Student: What are the two sequences?

Tutor: The target is a DUF1801 domain-containing protein from Actinomycetes, possibly just one domain of it: MAPQFATIDDYIASYPDDVQSILEEVRRTIRSAVPAPGETISYAMPTITLDGKPLVYFAAWKQHIGLYPIPRADEATERDLAPYRSTKDTVKLPFDKPIPYDLVKRLAELLVTKRAENAD

The starting binder is a nanobody: QVQLVESGGGLVQAGGSLRLSCAASGFTFSQEQMAWYRQAPGKEREWVAAIDPSTGRTRYADSVKGRFTISRDNAKNTVYLQMNSLKPEDTAVYYCNVLVMRNDGPGQPYWGQGTQVTVSA

In silico complex, binder last:
């Protein structure tokens, strides 16, 4: 089994310059929505954590960024997500279109809210 | 099959130089970013340098800037690391790396078996 990257920095460093820029901005955007965010590599993917637990994974594919898991949002957000939904919980952000960072932030905020609702 | 074979490691005194080579096969070399990583005993593998396939732009970890130079020769499918002004803290196994971007999954990293660099005081 090939060694995994130890950090998100090392993961991003392995990609071409243009993909690195996108990965860094996705990373920054998610972190901006998460209180006291942590970082790790889990399942060979960059992972942002909340309270030490994985909140969202992101990774670069040849033609897009993948975000997982993205549960069903409110109707307005789902309308904005429609071009990017791939499967139930997967969102794909194609490189050949502007990356919708405002939407990425809204998705990160959704995940934080859902974590709080389930934390009894 | 992706193969990366490092060579050029050895024992050298502080202040000395070494040139590492990595022969690559099994992928379209000219289209992929190549990188060097290193791992000292008891430490995590860390990034050292990378060279972009399109622009030829090079990037370096702060600890090696000004001392190490990465280069590539697309005709020979080979990436190099020229290491000058070596310090004992550069002692590590050095790994060649390629990340192959895929349509059917996230990018896939591949590694060579590594070459030992030992810098004595």
């Amino acid at each position: 089994m090939a060694p995994q990257f130890a950090t998100i920095d090392d993961y991003i460093a392995s990609y071409p310059d243009d993909v690195q820029s996108i990965l860094e901005e996705v990373r920054r955007t998610i972190r901006s929505a998460v209180p006291a965010p942590g970082e790790t590599i889990s399942y060979a993917m960059p992972t942002i954590t909340l309270d030490g637990k994985p909140l969202v994974y992101f990774a670069a594919w040849k033609q897009h960024i993948g975000l997982y898991p993205i549960p069903r949002a409110d109707e307005a957000t789902e309308r904005d997500l429609a071009p990017y939904r791939s499967t139930k919980d997967t969102v794909k952000l194609p490189f050949d279109k502007p990356i919708p960072y405002d939407l990425v932030k809204r998705l990160a905020e959704l995940l934080v809210t859902k974590r709080a609702e389930n934390a009894d | 099959q992706v193969q990366l074979v490092e060579s050029g490691g050895g024992l050298v005194q502080a202040g000395g130089s070494l040139r590492l080579s990595c022969a690559a096969s099994g992928f379209t070399f000219s289209q992929e970013q190549m990188a060097w990583y290193r791992q000292a005993p008891g430490k995590e593998r860390e990034w050292v340098a990378a060279i972009d396939p399109s622009t030829g732009r090079t990037r370096y970890a702060d600890s090696v800037k000004g001392r190490f130079t990465i280069s590539r020769d697309n005709a020979k499918n080979t990436v190099y690391l020229q290491m000058n002004s070596l310090k004992p803290e550069d002692t590590a196994v050095y790994y060649c790396n390629v990340l192959v971007m895929r349509n059917d999954g996230p990018g896939q990293p591949y590694w060579g078996q590594g070459t030992q660099v030992t810098v004595s005081a």

Residues are numbered sequentially along each chain, with no antibody numbering scheme. All structures and outcomes here are computed, so real binding may differ.

Student: Where does the nanobody sit?

Tutor: One part of the site runs from the target's Ala2 to Gln20, through loops and helices, and includes Phe5, Ser14, Tyr15, Pro16 and Asp17. The other is the strand from Ala59 to Trp61, followed by Lys62 and Gln63 in a loop. The binder's framework, CDR1 and CDR2 meet the first part, while CDR3 reaches both.

Student: What does p.Gly105Asp, in CDR3, do?

Tutor: Predicted affinity falls sharply. The binder's Gly105 only grazes the target's Trp61, and with aspartate the model finds no reliable way to place the binder. Glycine allows backbone angles that other residues resist, so the loop may need it for its shape.

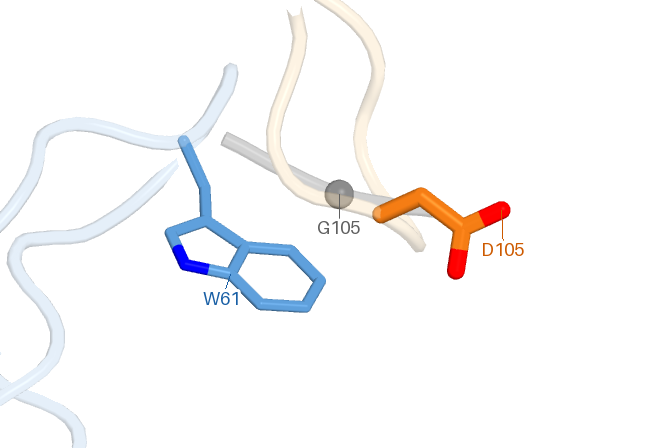
The p.Gly105Asp variant is laid onto the earlier design's pose near the target's Trp61, with old side chains gray, new ones orange and target residues blue. Here and below, any dashes link polar atoms that lie close in one sampled model; some don't hold up in repeat predictions, and the text doesn't count them.

Student: And p.Gly107Leu, further along that loop?

Tutor: That comes out far behind in the prediction. The binder's Gly107 makes a backbone-to-backbone hydrogen bond with the target's Ala60, while the leucine variant has no dependable pose. Such a bond brings the chains close together, probably leaving little room for a side chain.

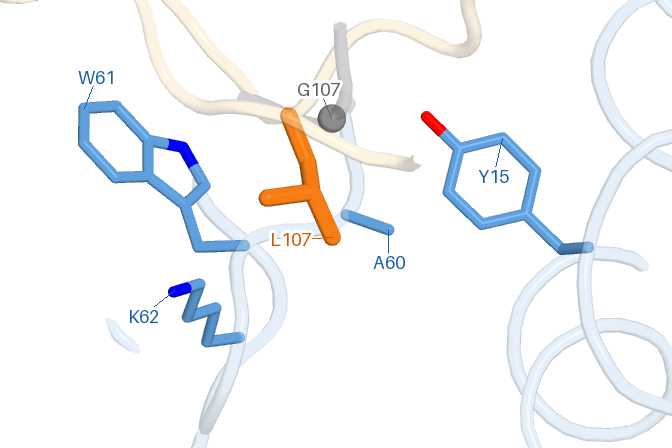
The site of p.Gly107Leu is shown with the target's Tyr15, Ala60, Trp61 and Lys62.

Student: How about p.Leu99Phe, near the start of CDR3?

Tutor: It is predicted to be severely damaging. The binder's Leu99 rests against the target's Phe5, Ser14 and Tyr15, and with phenylalanine the placement becomes uncertain. Aromatic neighbours might seem to invite another ring, but the space may be too tight for one.

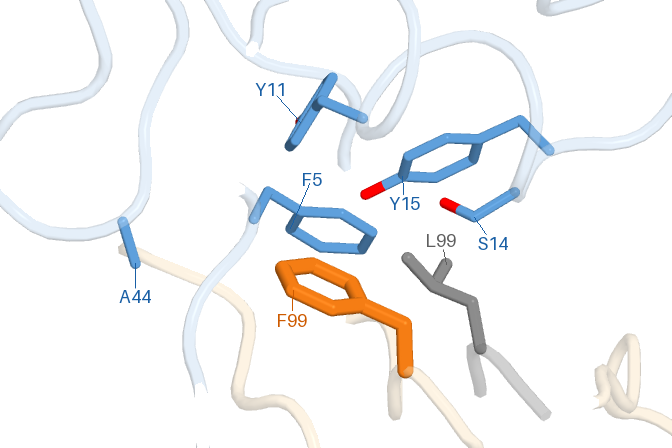
This close-up shows p.Leu99Phe with target residues including Phe5, Ser14 and Tyr15.

Student: What happens with p.Asn103Tyr, also in CDR3?

Tutor: It is predicted to be tolerated, with no real gain, so it is not kept. The binder's Asn103 lies against the target's Lys62, and tyrosine touches both Lys62 and Gln63. There seems to be room for a ring, but extra contact need not improve a design.

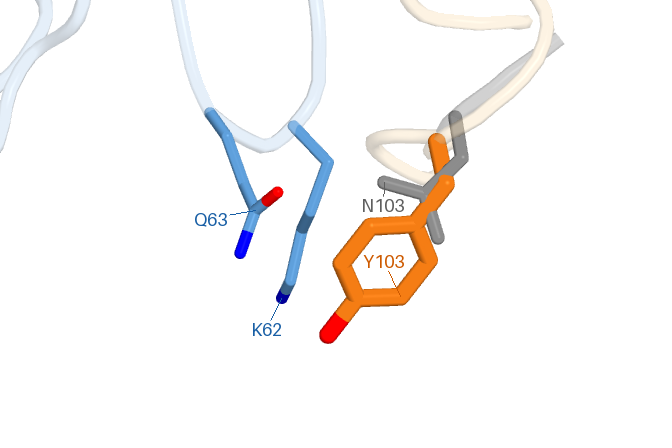
The change p.Asn103Tyr appears beside the target's Lys62 and Gln63.

Student: What about p.Gln33Val, in CDR1?

Tutor: Predicted affinity increases, making this the best design so far. The binder's Gln33 hydrogen-bonds to the target backbone at Ala13, Ser14 and Tyr15, and packs against Tyr15 and Pro16. Valine keeps only the Pro16 contact, and the binder's Asp52 stops packing against the target's Asp17.

Student: Why would giving up hydrogen bonds help?

Tutor: A flexible, polar glutamine must shed water and hold still to make them, so they may bring little net benefit. A compact, nonpolar valine plausibly suits the proline ring at less cost. Later trials carry it forward.

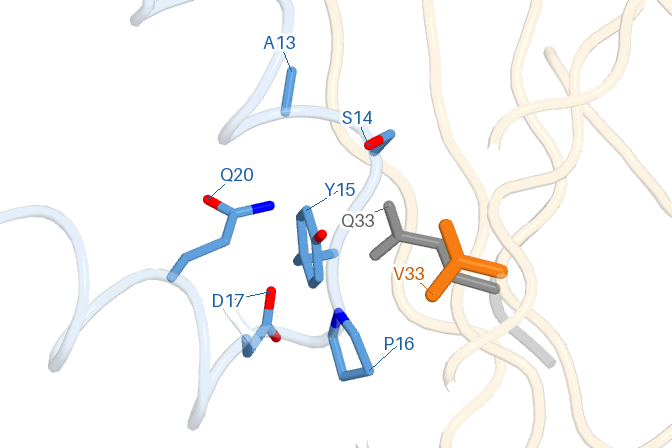
Here p.Gln33Val is drawn with the target's Ala13 to Asp17 and Gln20.

Student: On that design, what does p.Gly105Asn do?

Tutor: There is a large decrease in predicted affinity. Glycine's light touch on the target's Trp61 gives way to an unresolved binding position. Asparagine resembles aspartate but is neutral, so charge alone is unlikely to explain the earlier result.

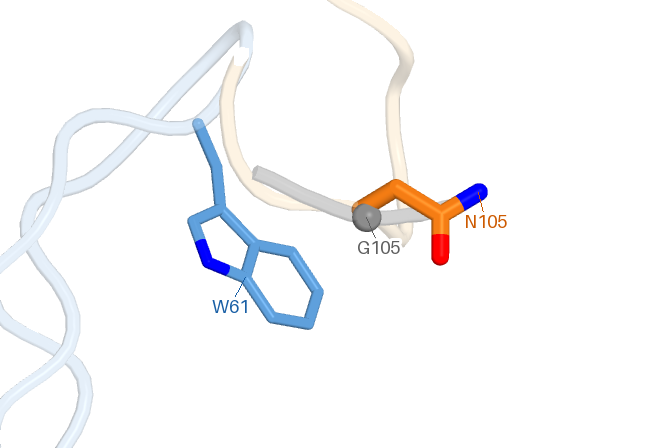
The target's Trp61 is shown near p.Gly105Asn.

Student: And p.Gly105Tyr at the same position?

Tutor: This variant ends up far behind in the prediction. Tyrosine could in principle stack on the target's Trp61, which glycine merely brushes, but no trustworthy pose emerges. Acidic, amide and aromatic side chains all fare badly, suggesting that glycine's flexibility or small size is what matters.

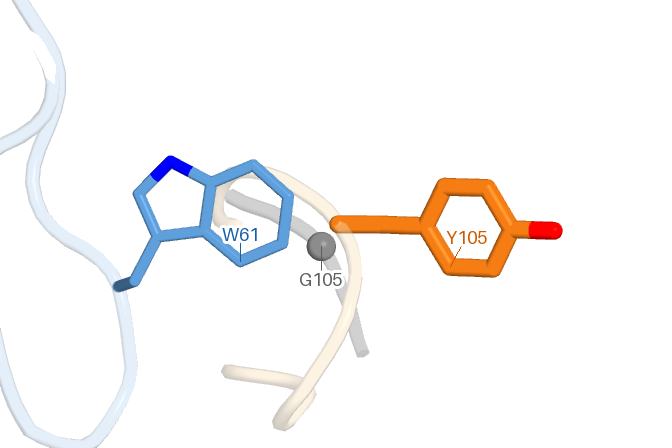
This view places p.Gly105Tyr beside the target's Trp61.

Student: What does p.Ser54Lys do in CDR2?

Tutor: Predicted affinity is about unchanged, and the serine stays. Neither residue holds a lasting contact with the target, so the added charge finds no steady partner. Elsewhere, the binder's Val33 and Asp52 gain packing against the target's Tyr15 and Asp17 respectively, while the binder's Glu44 loses touch with the target's Ala6.

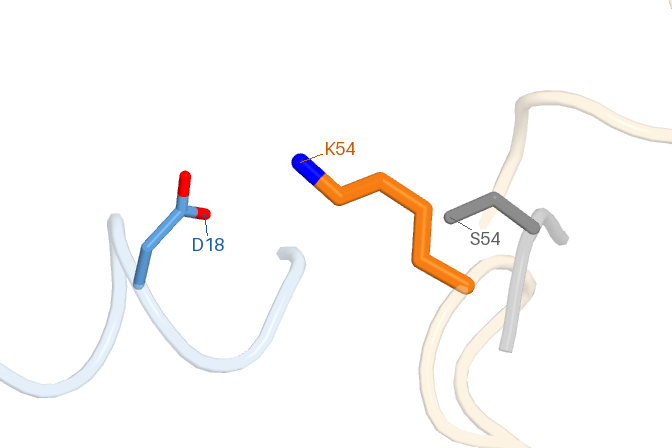
The change p.Ser54Lys is drawn with the target's Asp18.

Student: How does p.Gly107His fare?

Tutor: The prediction has it as highly damaging. Where glycine bonds to the backbone of the target's Ala60, histidine leaves the model unsure how the proteins meet. A polar ring and a greasy leucine both do poorly, which points to crowding or backbone strain.

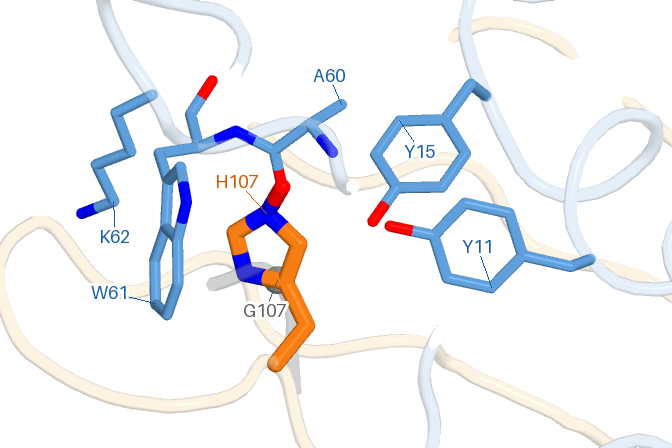
The target's Tyr11, Tyr15 and Ala60 to Lys62 are shown around p.Gly107His.

Student: What about p.Arg102Ser, in CDR3?

Tutor: Predicted affinity drops steeply. The binder's Arg102 forms a main-chain hydrogen bond with the backbone of the target's Lys62, and the serine variant cannot be placed with confidence. Serine has the same backbone atoms, so that contact does not explain the loss.

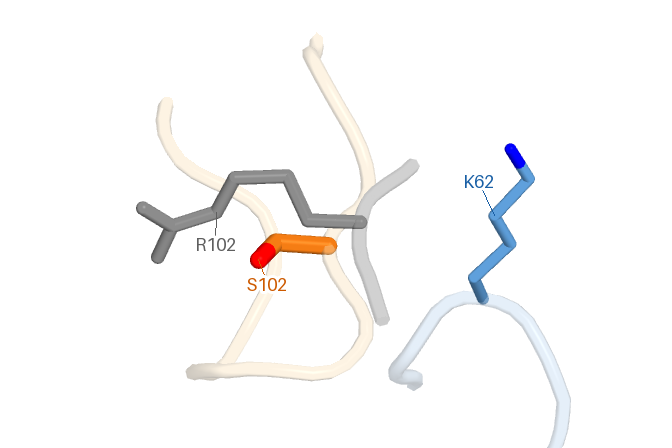
This close-up shows p.Arg102Ser and the target's Lys62.

Student: And p.Arg102Lys, which keeps the charge?

Tutor: It comes out behind in the prediction, though by less than serine. Again, the arrangement with a backbone bond to the target's Lys62 gives way to a doubtful pose. Length or positive charge may help, with arginine's guanidinium group adding something more, perhaps support for the loop.

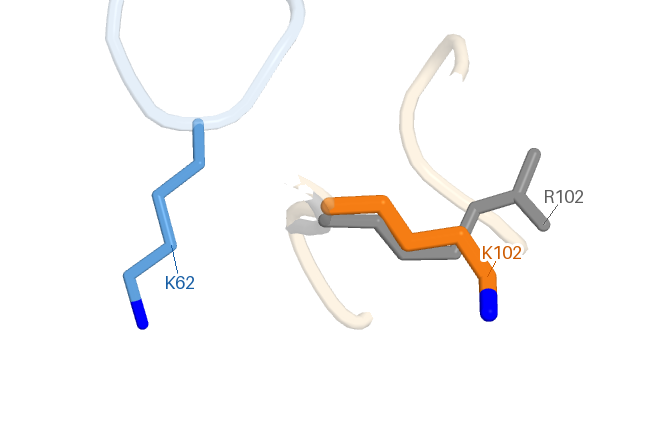
The change p.Arg102Lys is seen next to the target's Lys62.

Student: What is the effect of p.Asp104Phe, in the same loop?

Tutor: A large fall in predicted affinity. The binder's Asp104 makes only glancing contact with the target's Trp61, and phenylalanine yields no credible pose. So faint a contact explains little, but aspartate often stabilizes turns, and it may do that here beside the binder's Gly105.

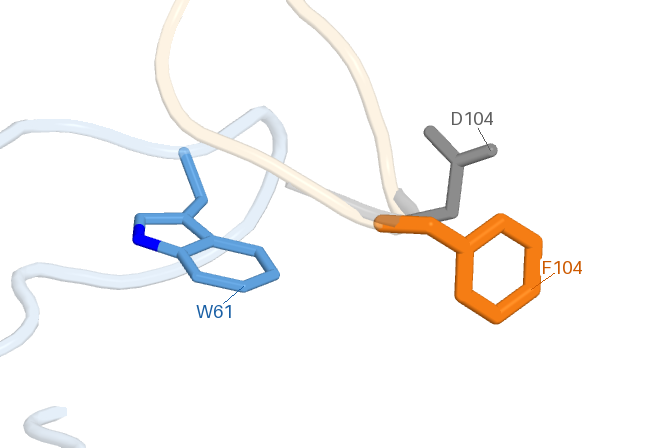
Here p.Asp104Phe is drawn with the target's Trp61.

Student: How about p.Met101Trp, also in CDR3?

Tutor: That is predicted to be very damaging. The binder's Met101 nestles among the target's Tyr15, Pro16, Val19 and Lys62, bridging both parts of the site. With tryptophan, the complex is no longer well defined. A slim, flexible methionine can presumably fit where a rigid double ring cannot.

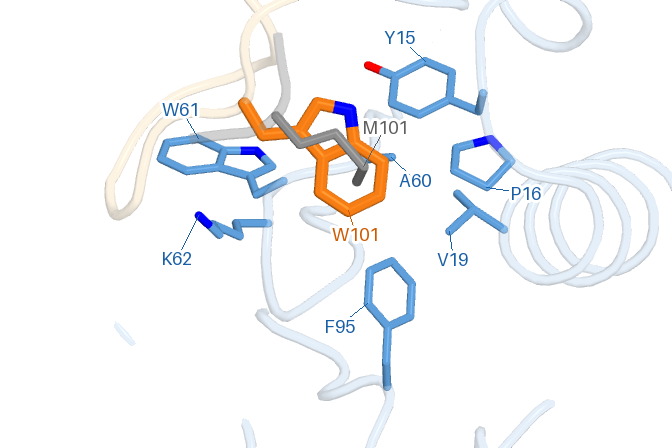
The site of p.Met101Trp is shown with target residues including Tyr15, Pro16, Val19 and Lys62.

Student: What does p.Arg59Leu do in CDR2?

Tutor: Predicted affinity decreases greatly. In the best design so far, the binder's Arg59 forms a salt bridge with the target's Asp17 and hydrogen-bonds to the backbone of Ala13 and Tyr15. Leucine's side chain can do neither, which probably explains why the variant has no settled pose.

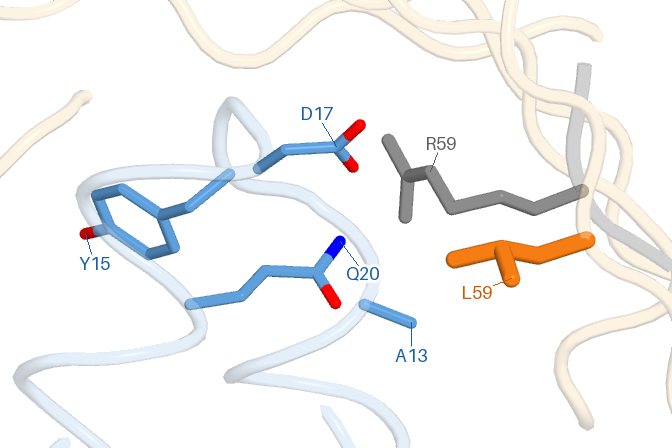
This view shows p.Arg59Leu with the target's Ala13, Tyr15, Asp17 and Gln20.

Student: And p.Asn103Thr, back in CDR3?

Tutor: It comes out ahead in the prediction and joins p.Gln33Val in the best design so far. Threonine lies against the target's Lys62 just as asparagine does, so the contacts do not account for the gain. Its branching close to the backbone might steady the loop in a way that asparagine and tyrosine do not.

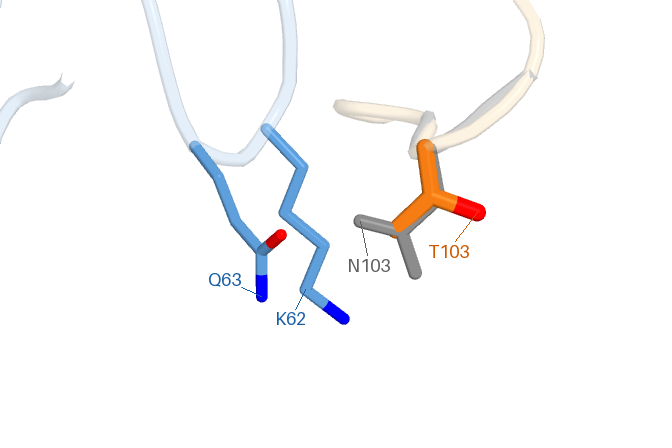
The target's Lys62 and Gln63 are drawn beside p.Asn103Thr.

Student: What happens with p.Leu99Thr?

Tutor: Predicted affinity rises by a large margin, and this becomes the best design so far. The binder's Leu99 packs against the target's Phe5, Ser14 and Tyr15. Threonine gives up Phe5, stays against Tyr15 and makes a hydrogen bond to Ser14. Elsewhere, the binder's Met101 loses contact with the target's Pro16 and Val19, and the binder's Arg57 stops packing against the target's Asp17.

Student: How does that square with the phenylalanine result?

Tutor: Together they suggest a tight, partly polar spot. Threonine is small and offers a hydroxyl to the target's serine, whereas phenylalanine adds bulk with no polar group. These trials cannot separate the benefit of smaller size from that of the hydrogen bond.

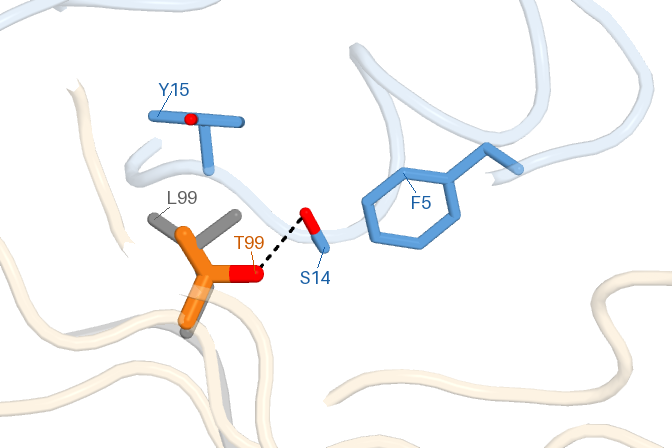
This close-up shows p.Leu99Thr with the target's Phe5, Ser14 and Tyr15.

Student: With those changes in place, what does p.Gly105Asp do?

Tutor: It is predicted to be severely damaging, as on the starting design. Glycine still just skims the target's Trp61, and aspartate again leaves the binder's position in doubt. The gains elsewhere do not appear to relax the loop's need for glycine.

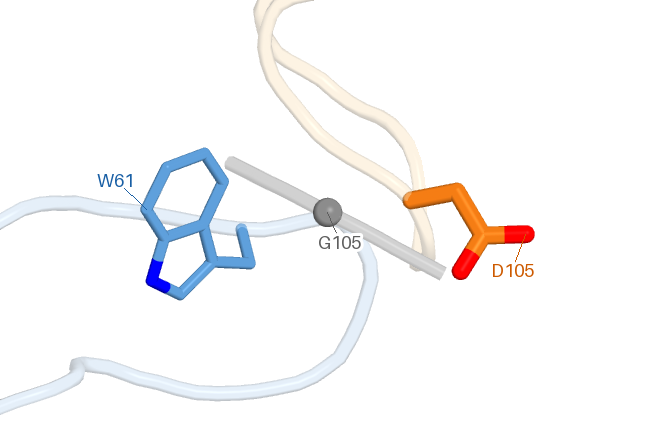
The change p.Gly105Asp is shown in the updated design near the target's Trp61.

Student: What about p.Gln31Ser, in CDR1?

Tutor: Predicted affinity stays about level, so the change is not kept. Neither glutamine nor serine touches the target consistently, and swapping polar residues away from the interface would be expected to matter little.

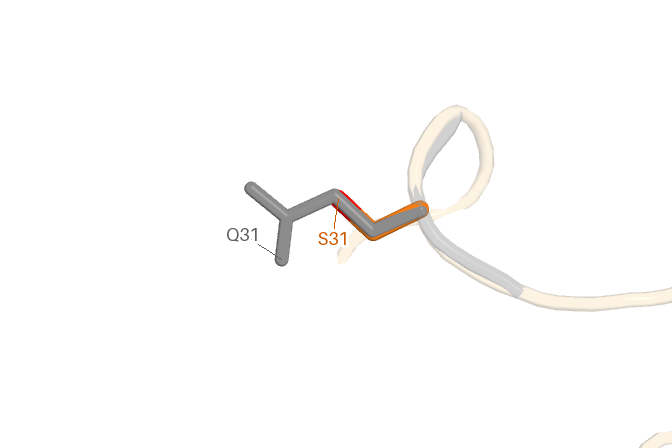
The change p.Gln31Ser is shown with no target residue close enough to be drawn.

Student: Which design is best overall?

Tutor: The one with p.Gln33Val+p.Leu99Thr+p.Asn103Thr, which comes out far ahead of the start in the prediction and has a confidently modelled interface. Its sequence is: QVQLVESGGGLVQAGGSLRLSCAASGFTFSQEVMAWYRQAPGKEREWVAAIDPSTGRTRYADSVKGRFTISRDNAKNTVYLQMNSLKPEDTAVYYCNVTVMRTDGPGQPYWGQGTQVTVSA

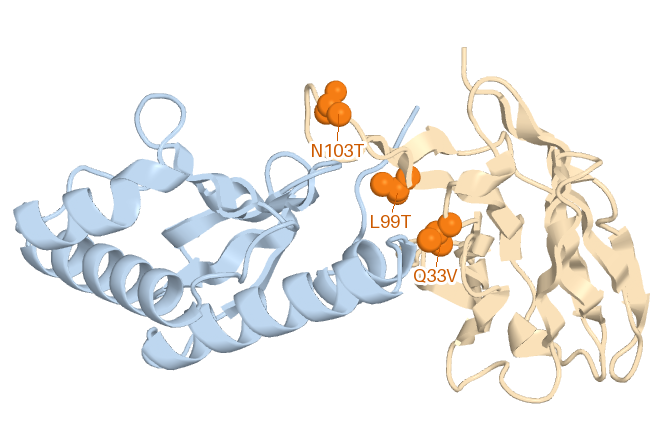
The whole final complex is shown with the target pale blue, the binder pale orange and the side chains that differ from the start as orange spheres.

Student: So what does this target want from a binder?

Tutor: The predictions favor compact side chains against the target's Ser14, Tyr15 and Pro16: a nonpolar valine at binder position 33 and a hydrogen-bonding threonine at 99. Beside them, the binder's flexible Met101 spans the target's Tyr15 and Lys62. The target's Asp17 takes positive partners in the binder's Arg57 and Arg59, though only Arg59 is tested.

Along the target's Ala59 to Lys62, the predictions favor a CDR3 that keeps its backbone bonds from Arg102 and Gly107, with threonine at 103, Asp104 and Gly105 retained, and Pro106 against the strand. The binder's Tyr37, Glu44, Arg45, Trp47, Pro109 and Trp111 cover the target's Pro3, Phe5, Ala6, Asp10 and Ala13, but no trial probes them.

What the predictions disfavor in the binder is a large ring at 99, 101 or 104, a replacement for the glycine at 105 or 107, and the loss of arginine at 59 or 102. The changes at 31 and 54, which make no steady contact with the target, bring no predicted gain.